Supplementary Note: Single and combined substitutions in a nanobody against an RHS repeat domain-containing protein

The target was the RHS repeat domain-containing protein from Snodgrassella alvi.

Target sequence: MVHTRIDAAGRKLGFNYDAYGRLNTLINENGEHYQFQYDAADRLIEQTDLDGRKQQLSYDALNNVSAVHFAAVTTP

Starting nanobody, numbered sequentially along the chain: QVQLVESGGGLVQAGGSLRLSCAASGSISNAFQVGWYRQAPGKQRELVAAIHIYGIIDYADSVKGRFTLSRDNAKNTVYLQMNSLKPEDTAVYYCNVLRYGSYWGQGTQVTVSS

A model of the two together, with the target as the first chain:
């Protein structure tokens, strides 16, 4: 379910949470999205930025982010 | 990469107040989400309050008007002021920061007795 708020500057912002209460989508006033995906251990594994670019995060054995990979938006 | 340390939990009578603090080892400005979750025994973790980008704050309906979330970016600390506490607020409270990773504190116990 998307929650919508209006900030002090009048911007309409949308928020959506997954079934586990984690933020999965932010929607700006232009309808553009950040998206967030998590693994079963609540670690962020992928972030989609407003331009559709994806950042993929890898973790070491101590659960520290060991790498951030930037994936291009791919379309046929 | 970001370590979070919660403090301020404890035992309090119903109707009382507590202030939780979450100190971060790094910057929390520009985080997509900074806030608090709670989990009572045998229940699913739930969002209590969060600051999102642009400074927008979202509260769970069950705490609106009683809890106030605030942030001190110079100290990399987020606070949860909890007033008019009820036994139903009893839970472990966890700090969460979403910024190129999702980071969680160890949790602090809040117990509200009648």
């Amino acid at each position: 379910m998307v929650h919508t708020r209006i900030d002090a500057a009048g911007r309409k912002l949308g928020f959506n949470y997954d079934a586990y209460g984690r933020l999965n989508t932010l929607i700006n006033e232009n309808g553009e999205h950040y998206q967030f995906q998590y693994d079963a251990a609540d670690r962020l594994i992928e972030q989609t930025d407003l331009d559709g670019r994806k950042q993929q995060l890898s973790y070491d054995a101590l659960n520290n982010v060991s790498a951030v990979h930037f994936a291009a938006v791919t379309t046929p | 990469q970001v370590q979070l340390v919660e403090s301020g939990g404890g035992l309090v009578q119903a109707g009382g107040s507590l202030r939780l603090s979450c100190a971060a080892s790094g910057s929390i400005s520009n985080a997509f989400q900074v806030g608090w979750y709670r989990q009572a025994p045998g229940k699913q973790r739930e969002l209590v309050a969060a600051i999102h980008i642009y400074g927008i704050i979202d509260y769970a309906d069950s705490v609106k008007g009683r809890f106030t979330l605030s942030r001190d970016n110079a100290k990399n600390t987020v606070y949860l002021q909890m007033n008019s506490l009820k036994p139903e607020d009893t839970a472990v409270y966890y700090c969460n920061v979403l910024r190129y990773g999702s980071y969680w504190g160890q949790g602090t116990q809040v117990t509200v007795s009648s």

All structures and outcomes below were computed; no binding was measured, and "better" or "worse" refers only to predicted interface scores.

1. The first variant, H52F/Y103W, changed one residue in CDR2 and one in CDR3. In the parent sequence, His52 lay against target Phe15 and Leu23 and hydrogen-bonded to target Tyr17, while Tyr103 made only slight contact with target Val65. The variant scored above the parent sequence, and both substitutions were carried forward. Phe52 rested on target Leu13, Phe15, Tyr17 and Leu23, and Trp103 covered target Tyr59 and Val65. Broader apolar contact probably outweighed the lost hydrogen bond, although the two changes were not separated.

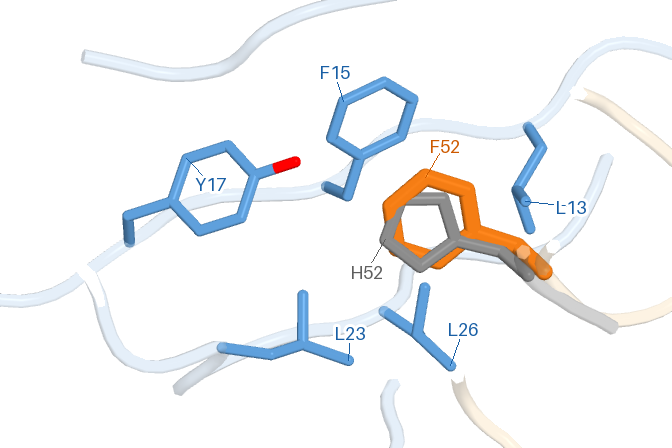
Close-up of H52F, with the old side chain in gray, the new one in orange and target residues Leu13, Phe15, Tyr17, Leu23 and Leu26 in blue. Each close-up shows one of several predicted models, with close polar atoms joined by dashes; some don't hold up in repeat predictions, and the text doesn't count them.

2. Y54I/G101L paired a CDR2 substitution with one in CDR3. Tyr54 had rested on target Arg11 and Leu13; Gly101 lay lightly against target Leu44, Leu57 and Tyr59. The calculation strongly disfavored this variant, and the parent sequence was kept. The binder was no longer placed with confidence, so no new contacts can be described. Isoleucine offers no polar group beside Arg11, and leucine adds bulk where glycine had none; either may have contributed.

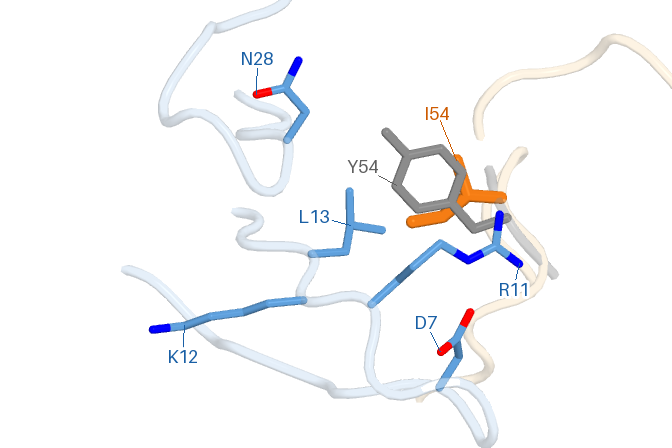
Close-up of Y54I, laid onto the pose of the parent sequence, with target residues Asp7, Arg11, Lys12, Leu13 and Asn28.

3. Q33F/L98K altered CDR1 and CDR3. Gln33 had touched target Leu23, and Leu98 had filled a site lined by target Leu23, Phe36 and Leu44. In silico, the variant underperformed the parent sequence by a wide margin. Its predicted placement was unreliable. A likely contributor was the charge of Lys98, which would be poorly matched to those apolar neighbors, but the effect of Phe33 was not isolated.

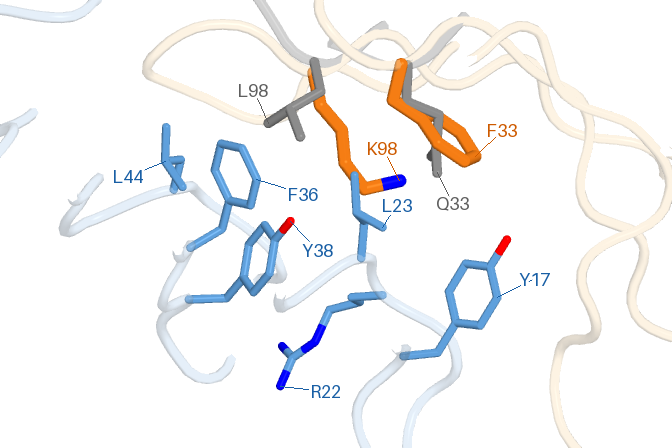
Close-up of Q33F and L98K, laid onto the pose of the parent sequence, with target residues Tyr17, Arg22, Leu23, Phe36, Tyr38 and Leu44.

4. Y54H/Y100L returned to CDR2 position 54 and added a CDR3 change. Tyr54 still lay on target Arg11 and Leu13, while Tyr100 grazed target Leu57 and Val65. This variant outperformed the parent sequence in silico, and both substitutions were carried forward. His54 now contacted target Asp7 and Arg11, and Leu100 made light contact with target Gln55, Leu57, Val65 and Val68. A smaller, polar ring may suit the charged surroundings of position 54, though Leu100 could equally account for the gain.

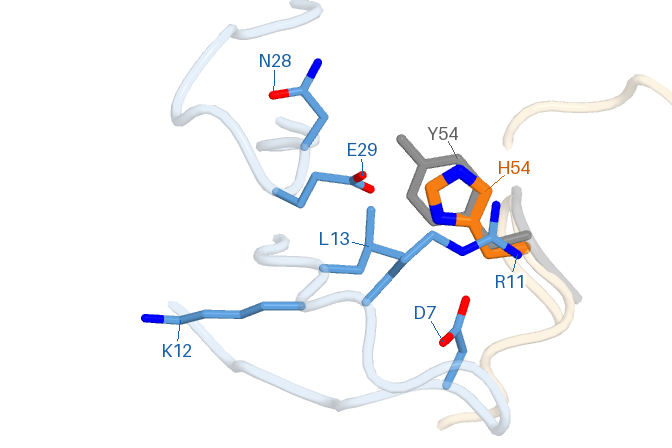
Close-up of Y54H, with target residues Asp7, Arg11, Lys12, Leu13, Asn28 and Glu29.

5. F52Y/L98W changed two residues at the apolar center of the interface. Phe52, in CDR2, was surrounded by target Leu13, Phe15, Tyr17, Leu23 and Leu26; Leu98, in CDR3, by target Leu23, Phe36 and Leu44. The variant scored far below the parent sequence, without a dependable pose. Tyrosine brings a polar hydroxyl to an apolar site and tryptophan is much larger than leucine, so either change could have been responsible.

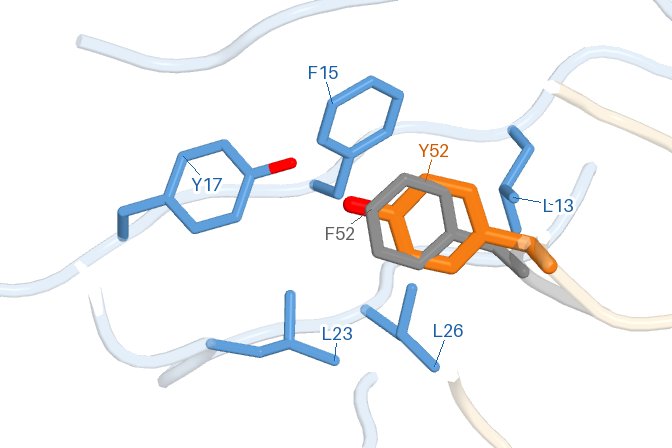
Close-up of F52Y, laid onto the pose of the parent sequence, with target residues Leu13, Phe15, Tyr17, Leu23 and Leu26.

6. In F52Y/L98K, the same CDR2 substitution was joined by lysine at position 98. The parent contacts were as before: Phe52 among target Leu13, Phe15, Tyr17, Leu23 and Leu26, and Leu98 against target Leu23, Phe36 and Leu44. Again the variant was strongly disfavored by the calculation, which gave no trustworthy placement. A charged Lys98 beside apolar target residues is a plausible cause, but Tyr52 was also present.

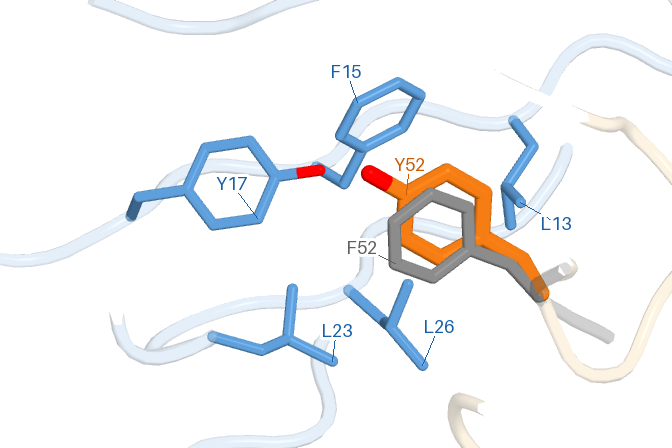
Close-up of F52Y, laid onto the pose of the parent sequence, with target residues Leu13, Phe15, Tyr17, Leu23 and Leu26.

7. Q33V/F52Y/D58E left CDR3 untouched. Gln33 contacted target Leu23, Phe52 occupied its apolar site, and Asp58, in CDR2, formed a salt bridge with target Arg5, a hydrogen bond to target Tyr17 and a contact with target Phe15. Scores fell far below those of the parent sequence, and the pose was not confident. Glutamate keeps the negative charge but is longer than aspartate, which may have disturbed this arrangement. Tyr52 had now appeared in three strongly disfavored variants, each time with different partners.

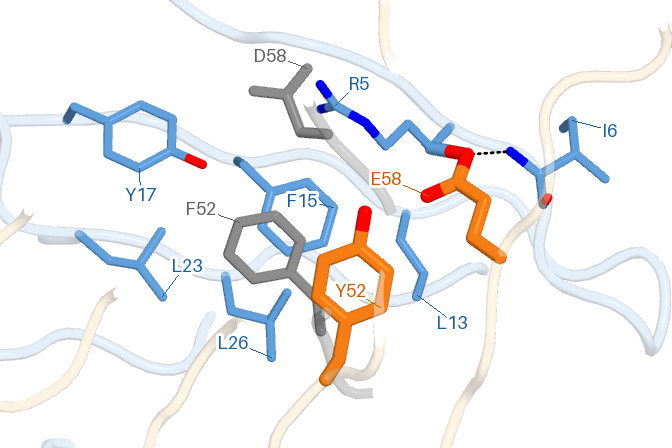
Close-up of F52Y and D58E, with target residues Arg5, Ile6, Leu13, Phe15, Tyr17, Leu23 and Leu26.

8. Q33M/I56V/L98V introduced one apolar side chain in place of glutamine and shortened two others. Gln33 touched target Leu23; Ile56, in CDR2, lay on target Arg5, Ile6, Asp7 and Leu13; Leu98 met target Leu23, Phe36 and Leu44. The variant scored level with the parent sequence, which was retained. Met33 kept Leu23, Val56 kept all but Ile6, and Val98 kept only Phe36, while the unchanged Leu100 gained target Leu57. That gain may have offset the contacts lost.

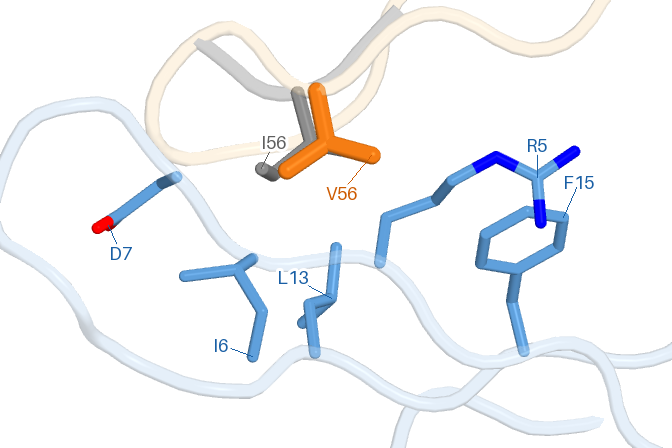
Close-up of I56V, with target residues Arg5, Ile6, Asp7, Leu13 and Phe15.

9. I56V/L98I/S102G combined a CDR2 substitution with two in CDR3. Ile56 lay on target Arg5, Ile6, Asp7 and Leu13, Leu98 on target Leu23, Phe36 and Leu44, and Ser102 on target Tyr38. The calculation disfavored the variant heavily and did not settle on a pose. Val56 had been tolerated in variant 8, so suspicion falls on the CDR3 changes. Glycine, for one, has no side chain with which to replace the serine contact.

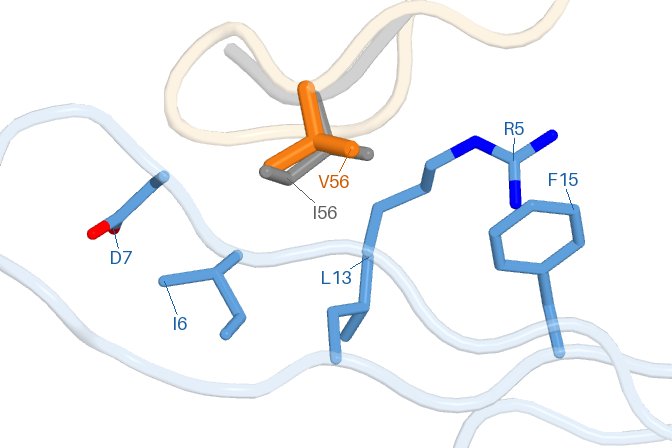
Close-up of I56V, laid onto the pose of the parent sequence, with target residues Arg5, Ile6, Asp7, Leu13 and Phe15.

10. I56G/L100Q/S102G also spanned CDR2 and CDR3. Ile56 had its four target neighbors, Arg5, Ile6, Asp7 and Leu13; Leu100 lightly touched target Gln55, Leu57, Val65 and Val68; Ser102 lay on target Tyr38. The variant scored far below the parent sequence. Gly56 retained only a faint contact with Leu13, Gln100 grazed Leu57 and Val65, and Gly102 grazed target Leu44 and Tyr59. Unchanged Ile53 lost target Leu13 and Leu26, and His54 lost Asp7. Removing the side chain at position 56 probably weakened this edge, though three changes were combined.

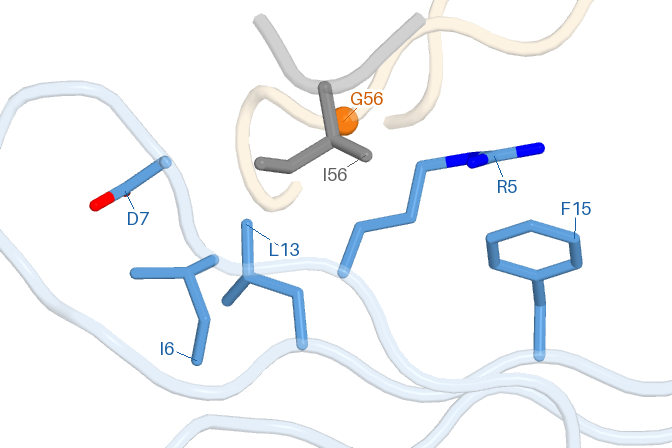
Close-up of I56G, with target residues Arg5, Ile6, Asp7, Leu13 and Phe15.

11. I56V/I57M/L98F changed adjacent CDR2 residues and the central CDR3 leucine. Ile56 contacted target Arg5, Ile6, Asp7 and Leu13, Ile57 only brushed target Arg5, and Leu98 faced target Leu23, Phe36 and Leu44. In silico, this variant fell far short of the parent sequence, with no reliable placement. Because Val56 was tolerated in variant 8, the larger Phe98 is a reasonable suspect, but Met57 cannot be excluded.

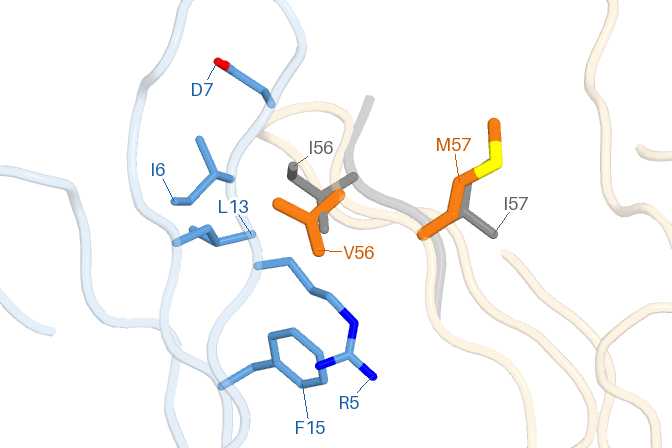
Close-up of I56V and I57M, laid onto the pose of the parent sequence, with target residues Arg5, Ile6, Asp7, Leu13 and Phe15.

12. F52L/I56P/L98G altered three contacting residues together. Phe52 was set among target Leu13, Phe15, Tyr17, Leu23 and Leu26, Ile56 lay on target Arg5, Ile6, Asp7 and Leu13, and Leu98 on target Leu23, Phe36 and Leu44. The result was a score far below that of the parent sequence and an unresolved pose. All three replacements reduce apolar side-chain size, which likely left the interface underfilled; their separate effects are unknown.

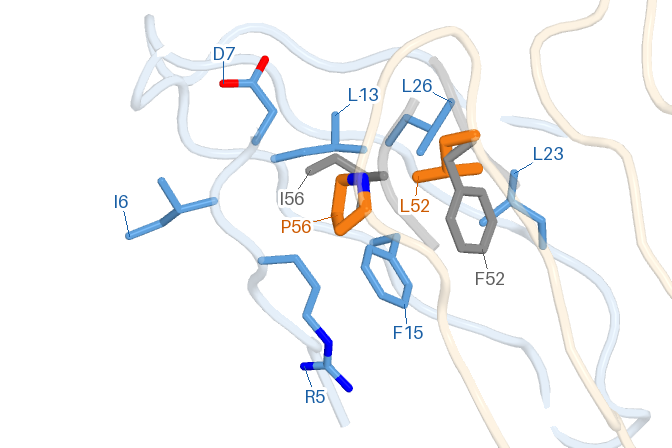
Close-up of F52L and I56P, laid onto the pose of the parent sequence, with target residues Arg5, Ile6, Asp7, Leu13, Phe15, Leu23 and Leu26.

13. F32H/H54F/W103Y placed one substitution in each CDR. Phe32, in CDR1, was packed among target Leu26, Tyr34, Phe36 and Gln47; His54 touched target Asp7 and Arg11; Trp103 covered target Tyr59 and Val65. The calculation strongly disfavored the combination and yielded no confident arrangement. Histidine is more polar than phenylalanine in a largely apolar site, while Phe54 gives up polarity beside two charged residues. Either mismatch may have mattered.

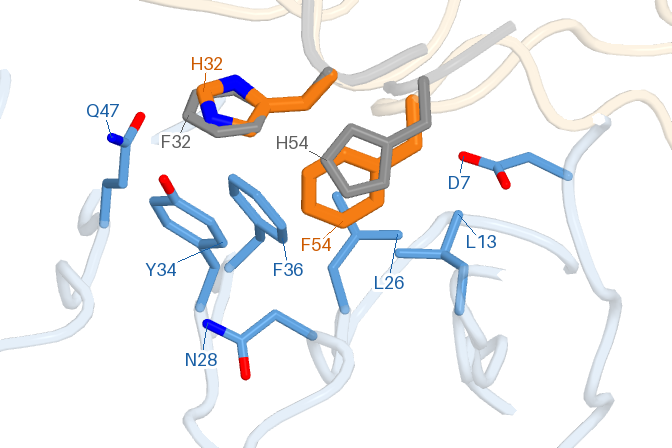
Close-up of F32H and H54F, laid onto the pose of the parent sequence, with target residues Asp7, Leu13, Leu26, Asn28, Tyr34, Phe36 and Gln47.

14. F32R/L98I changed neighboring parts of the interface in CDR1 and CDR3. Phe32 contacted target Leu26, Tyr34, Phe36 and Gln47, and Leu98 contacted target Leu23, Phe36 and Leu44. The variant greatly underperformed the parent sequence, and its pose could not be trusted. Exchanging an aromatic ring for a charged arginine in this mostly apolar site is the likelier problem, although Ile98 had also featured in the disfavored variant 9.

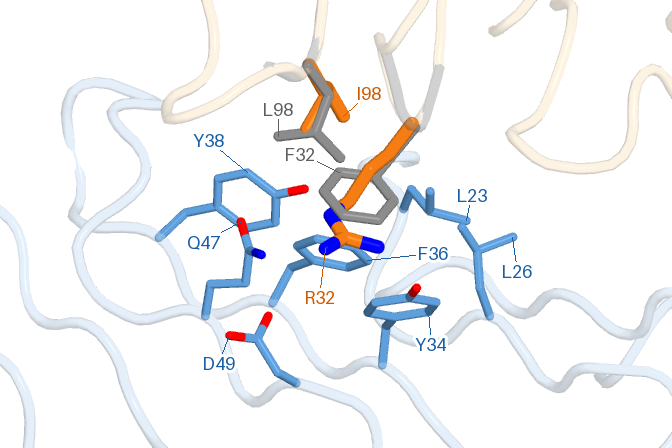
Close-up of F32R and L98I, laid onto the pose of the parent sequence, with target residues Leu23, Leu26, Tyr34, Phe36, Tyr38, Gln47 and Asp49.

15. F52V/L100Y/G101N joined a CDR2 change to two adjacent CDR3 changes. Phe52 contacted target Leu13, Phe15, Tyr17, Leu23 and Leu26; Leu100 lightly met target Gln55, Leu57, Val65 and Val68; Gly101 grazed target Leu44, Leu57 and Tyr59. Scores dropped far below the parent sequence, again without a dependable pose. Valine is too small to replace the full contact area of phenylalanine, a probable contributor, but the CDR3 changes were not tested apart from it.

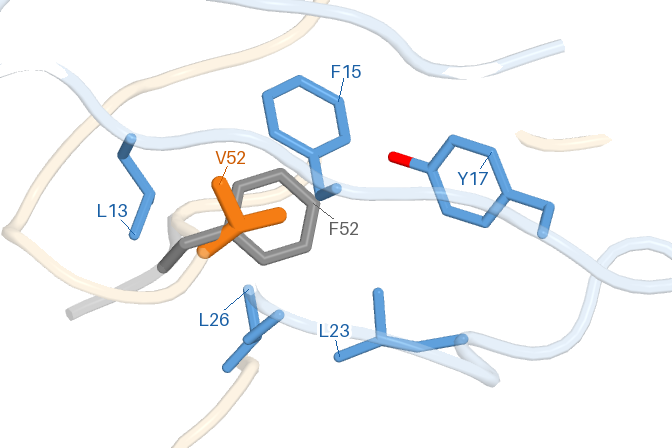
Close-up of F52V, laid onto the pose of the parent sequence, with target residues Leu13, Phe15, Tyr17, Leu23 and Leu26.

16. I56V/L98M kept apolar side chains at both positions. Ile56 lay on target Arg5, Ile6, Asp7 and Leu13, and Leu98 on target Leu23, Phe36 and Leu44. The variant scored below the parent sequence, though it kept a defined pose. Val56 lost only Ile6, while Met98 held Leu23 and Phe36 and exchanged Leu44 for target Tyr38. These modest shifts do not clearly explain the decline; methionine's flexibility may have carried a cost.

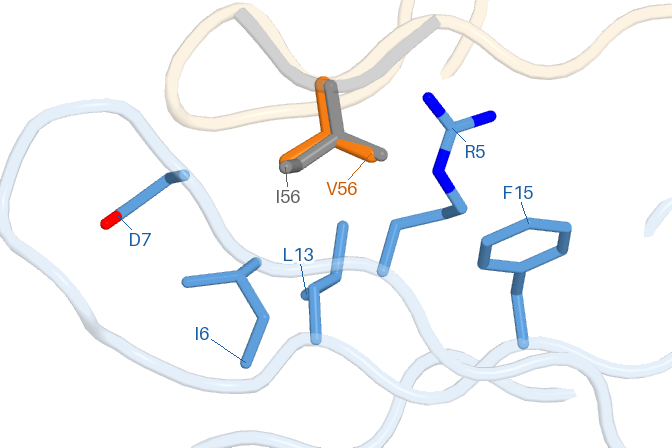
Close-up of I56V, with target residues Arg5, Ile6, Asp7, Leu13 and Phe15.

17. F32Y/H54Y put tyrosine at one position in CDR1 and one in CDR2. Phe32 rested on target Leu26, Tyr34, Phe36 and Gln47, and His54 on target Asp7 and Arg11. The calculation disfavored this variant relative to the parent sequence. Tyr32 nevertheless kept every contact and added a hydrogen bond to Gln47, while Tyr54 kept Arg11, lost Asp7 and hydrogen-bonded to target Glu29. The contacts therefore do not explain the lower score; added polar bonds did not guarantee a gain.

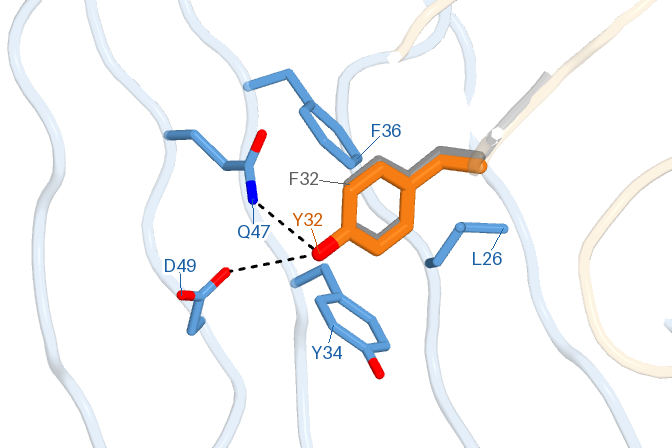
Close-up of F32Y, with target residues Leu26, Tyr34, Phe36, Gln47 and Asp49.

18. I56V/I57S/L98V made three side chains smaller. Ile56 contacted target Arg5, Ile6, Asp7 and Leu13, Ile57 barely reached target Arg5, and Leu98 lay on target Leu23, Phe36 and Leu44. The variant scored far above the parent sequence, and all three substitutions were carried forward. Val56 lay on Arg5, Leu13 and target Phe15, Ser57 still only brushed Arg5, and Val98 kept Phe36. His54 exchanged Asp7 for Leu13 and a hydrogen bond to the backbone of target Gly14, while Ile53 lost Leu13 and Leu26. The new His54 bond may have helped, but contact changes alone do not account for so large a gain. Variant 8 shared I56V and L98V without improving, so the difference lay in adding Ser57, retaining Gln33, or both.

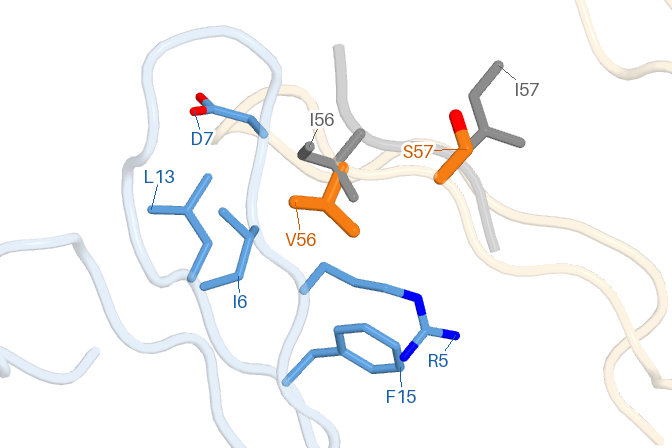
Close-up of I56V and I57S, with target residues Arg5, Ile6, Asp7, Leu13 and Phe15.

19. I53L/S57W enlarged or reshaped two CDR2 side chains. Ile53 lightly touched target Leu26 and Tyr34, and Ser57 brushed target Arg5. The variant scored far below the parent sequence. Leu53 made firmer contact with Leu26 and Tyr34, and the backbone of Trp57 hydrogen-bonded to Arg5. However, His54 lost its bond to the Gly14 backbone and Val56 lost Phe15. The bulk of tryptophan may have disturbed its neighbors, offsetting the local gains.

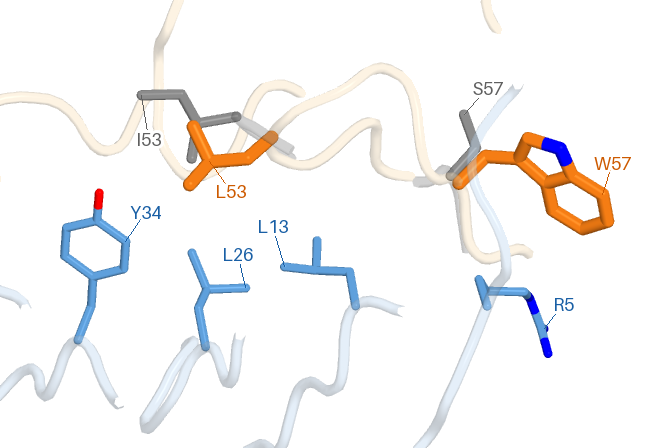
Close-up of I53L and S57W, with target residues Arg5, Leu13, Leu26 and Tyr34.

The best-scoring sequence overall was that of variant 18, which carried H52F, Y54H, I56V, I57S, L98V, Y100L and Y103W and scored far above the starting nanobody, with a confident predicted interface.

Final nanobody: QVQLVESGGGLVQAGGSLRLSCAASGSISNAFQVGWYRQAPGKQRELVAAIFIHGVSDYADSVKGRFTLSRDNAKNTVYLQMNSLKPEDTAVYYCNVVRLGSWWGQGTQVTVSS

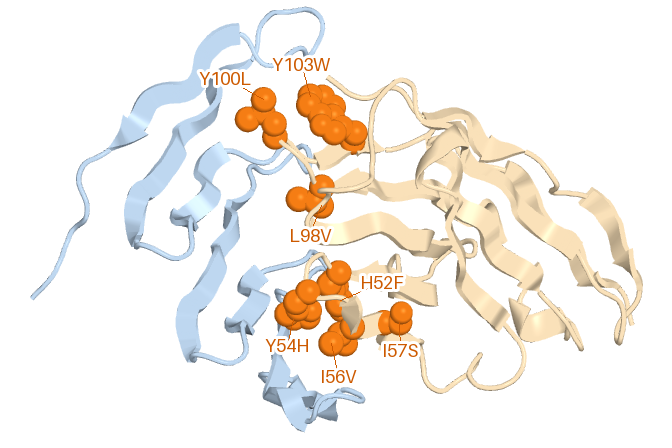
The whole final complex, with the target in pale blue, the binder in pale orange and the side chains that differ from the start shown as orange spheres.

Taken together, the predictions favored a binder with a fitted apolar center and polar contacts at its edges. At position 52, phenylalanine suited the site formed by target Phe15, Tyr17, Leu23 and Leu26; variants with tyrosine, leucine or valine there all scored far lower, though never as single changes. At position 32, an aromatic, apolar side chain was favored against target Leu26, Tyr34 and Phe36. Histidine and arginine appeared in strongly disfavored combinations, and tyrosine in a less severe one.

Position 98 called for a compact apolar residue facing target Phe36. Valine was present in the best design, whereas lysine, bulky aromatics and glycine are best avoided; isoleucine and methionine also fared poorly, in combinations that leave their own effects uncertain. Valine at position 56 was compatible with the site near target Arg5, Leu13 and Phe15, but it did not rescue unfavorable partners. Small Ser57 accompanied the largest gain, while Trp57 accompanied a large loss.

At position 54, histidine was favored near target Arg11, Leu13 and Gly14, with isoleucine and phenylalanine found only in poorly scoring combinations. Asp58 should be kept for its modelled salt bridge with target Arg5 and hydrogen bond to target Tyr17. In CDR3, Leu100 and Trp103 supplied apolar contact with target Leu57 and Val65, and Ser102 contacted target Tyr38. The framework also contributed, through a salt bridge from Arg45 to target Asp42 and a hydrogen bond from Tyr37 to the backbone of target Gly21; neither residue was varied, so their importance is inferred from the model alone. Above all, the predictions warned against placing charge in the apolar center and against judging a substitution by its number of contacts.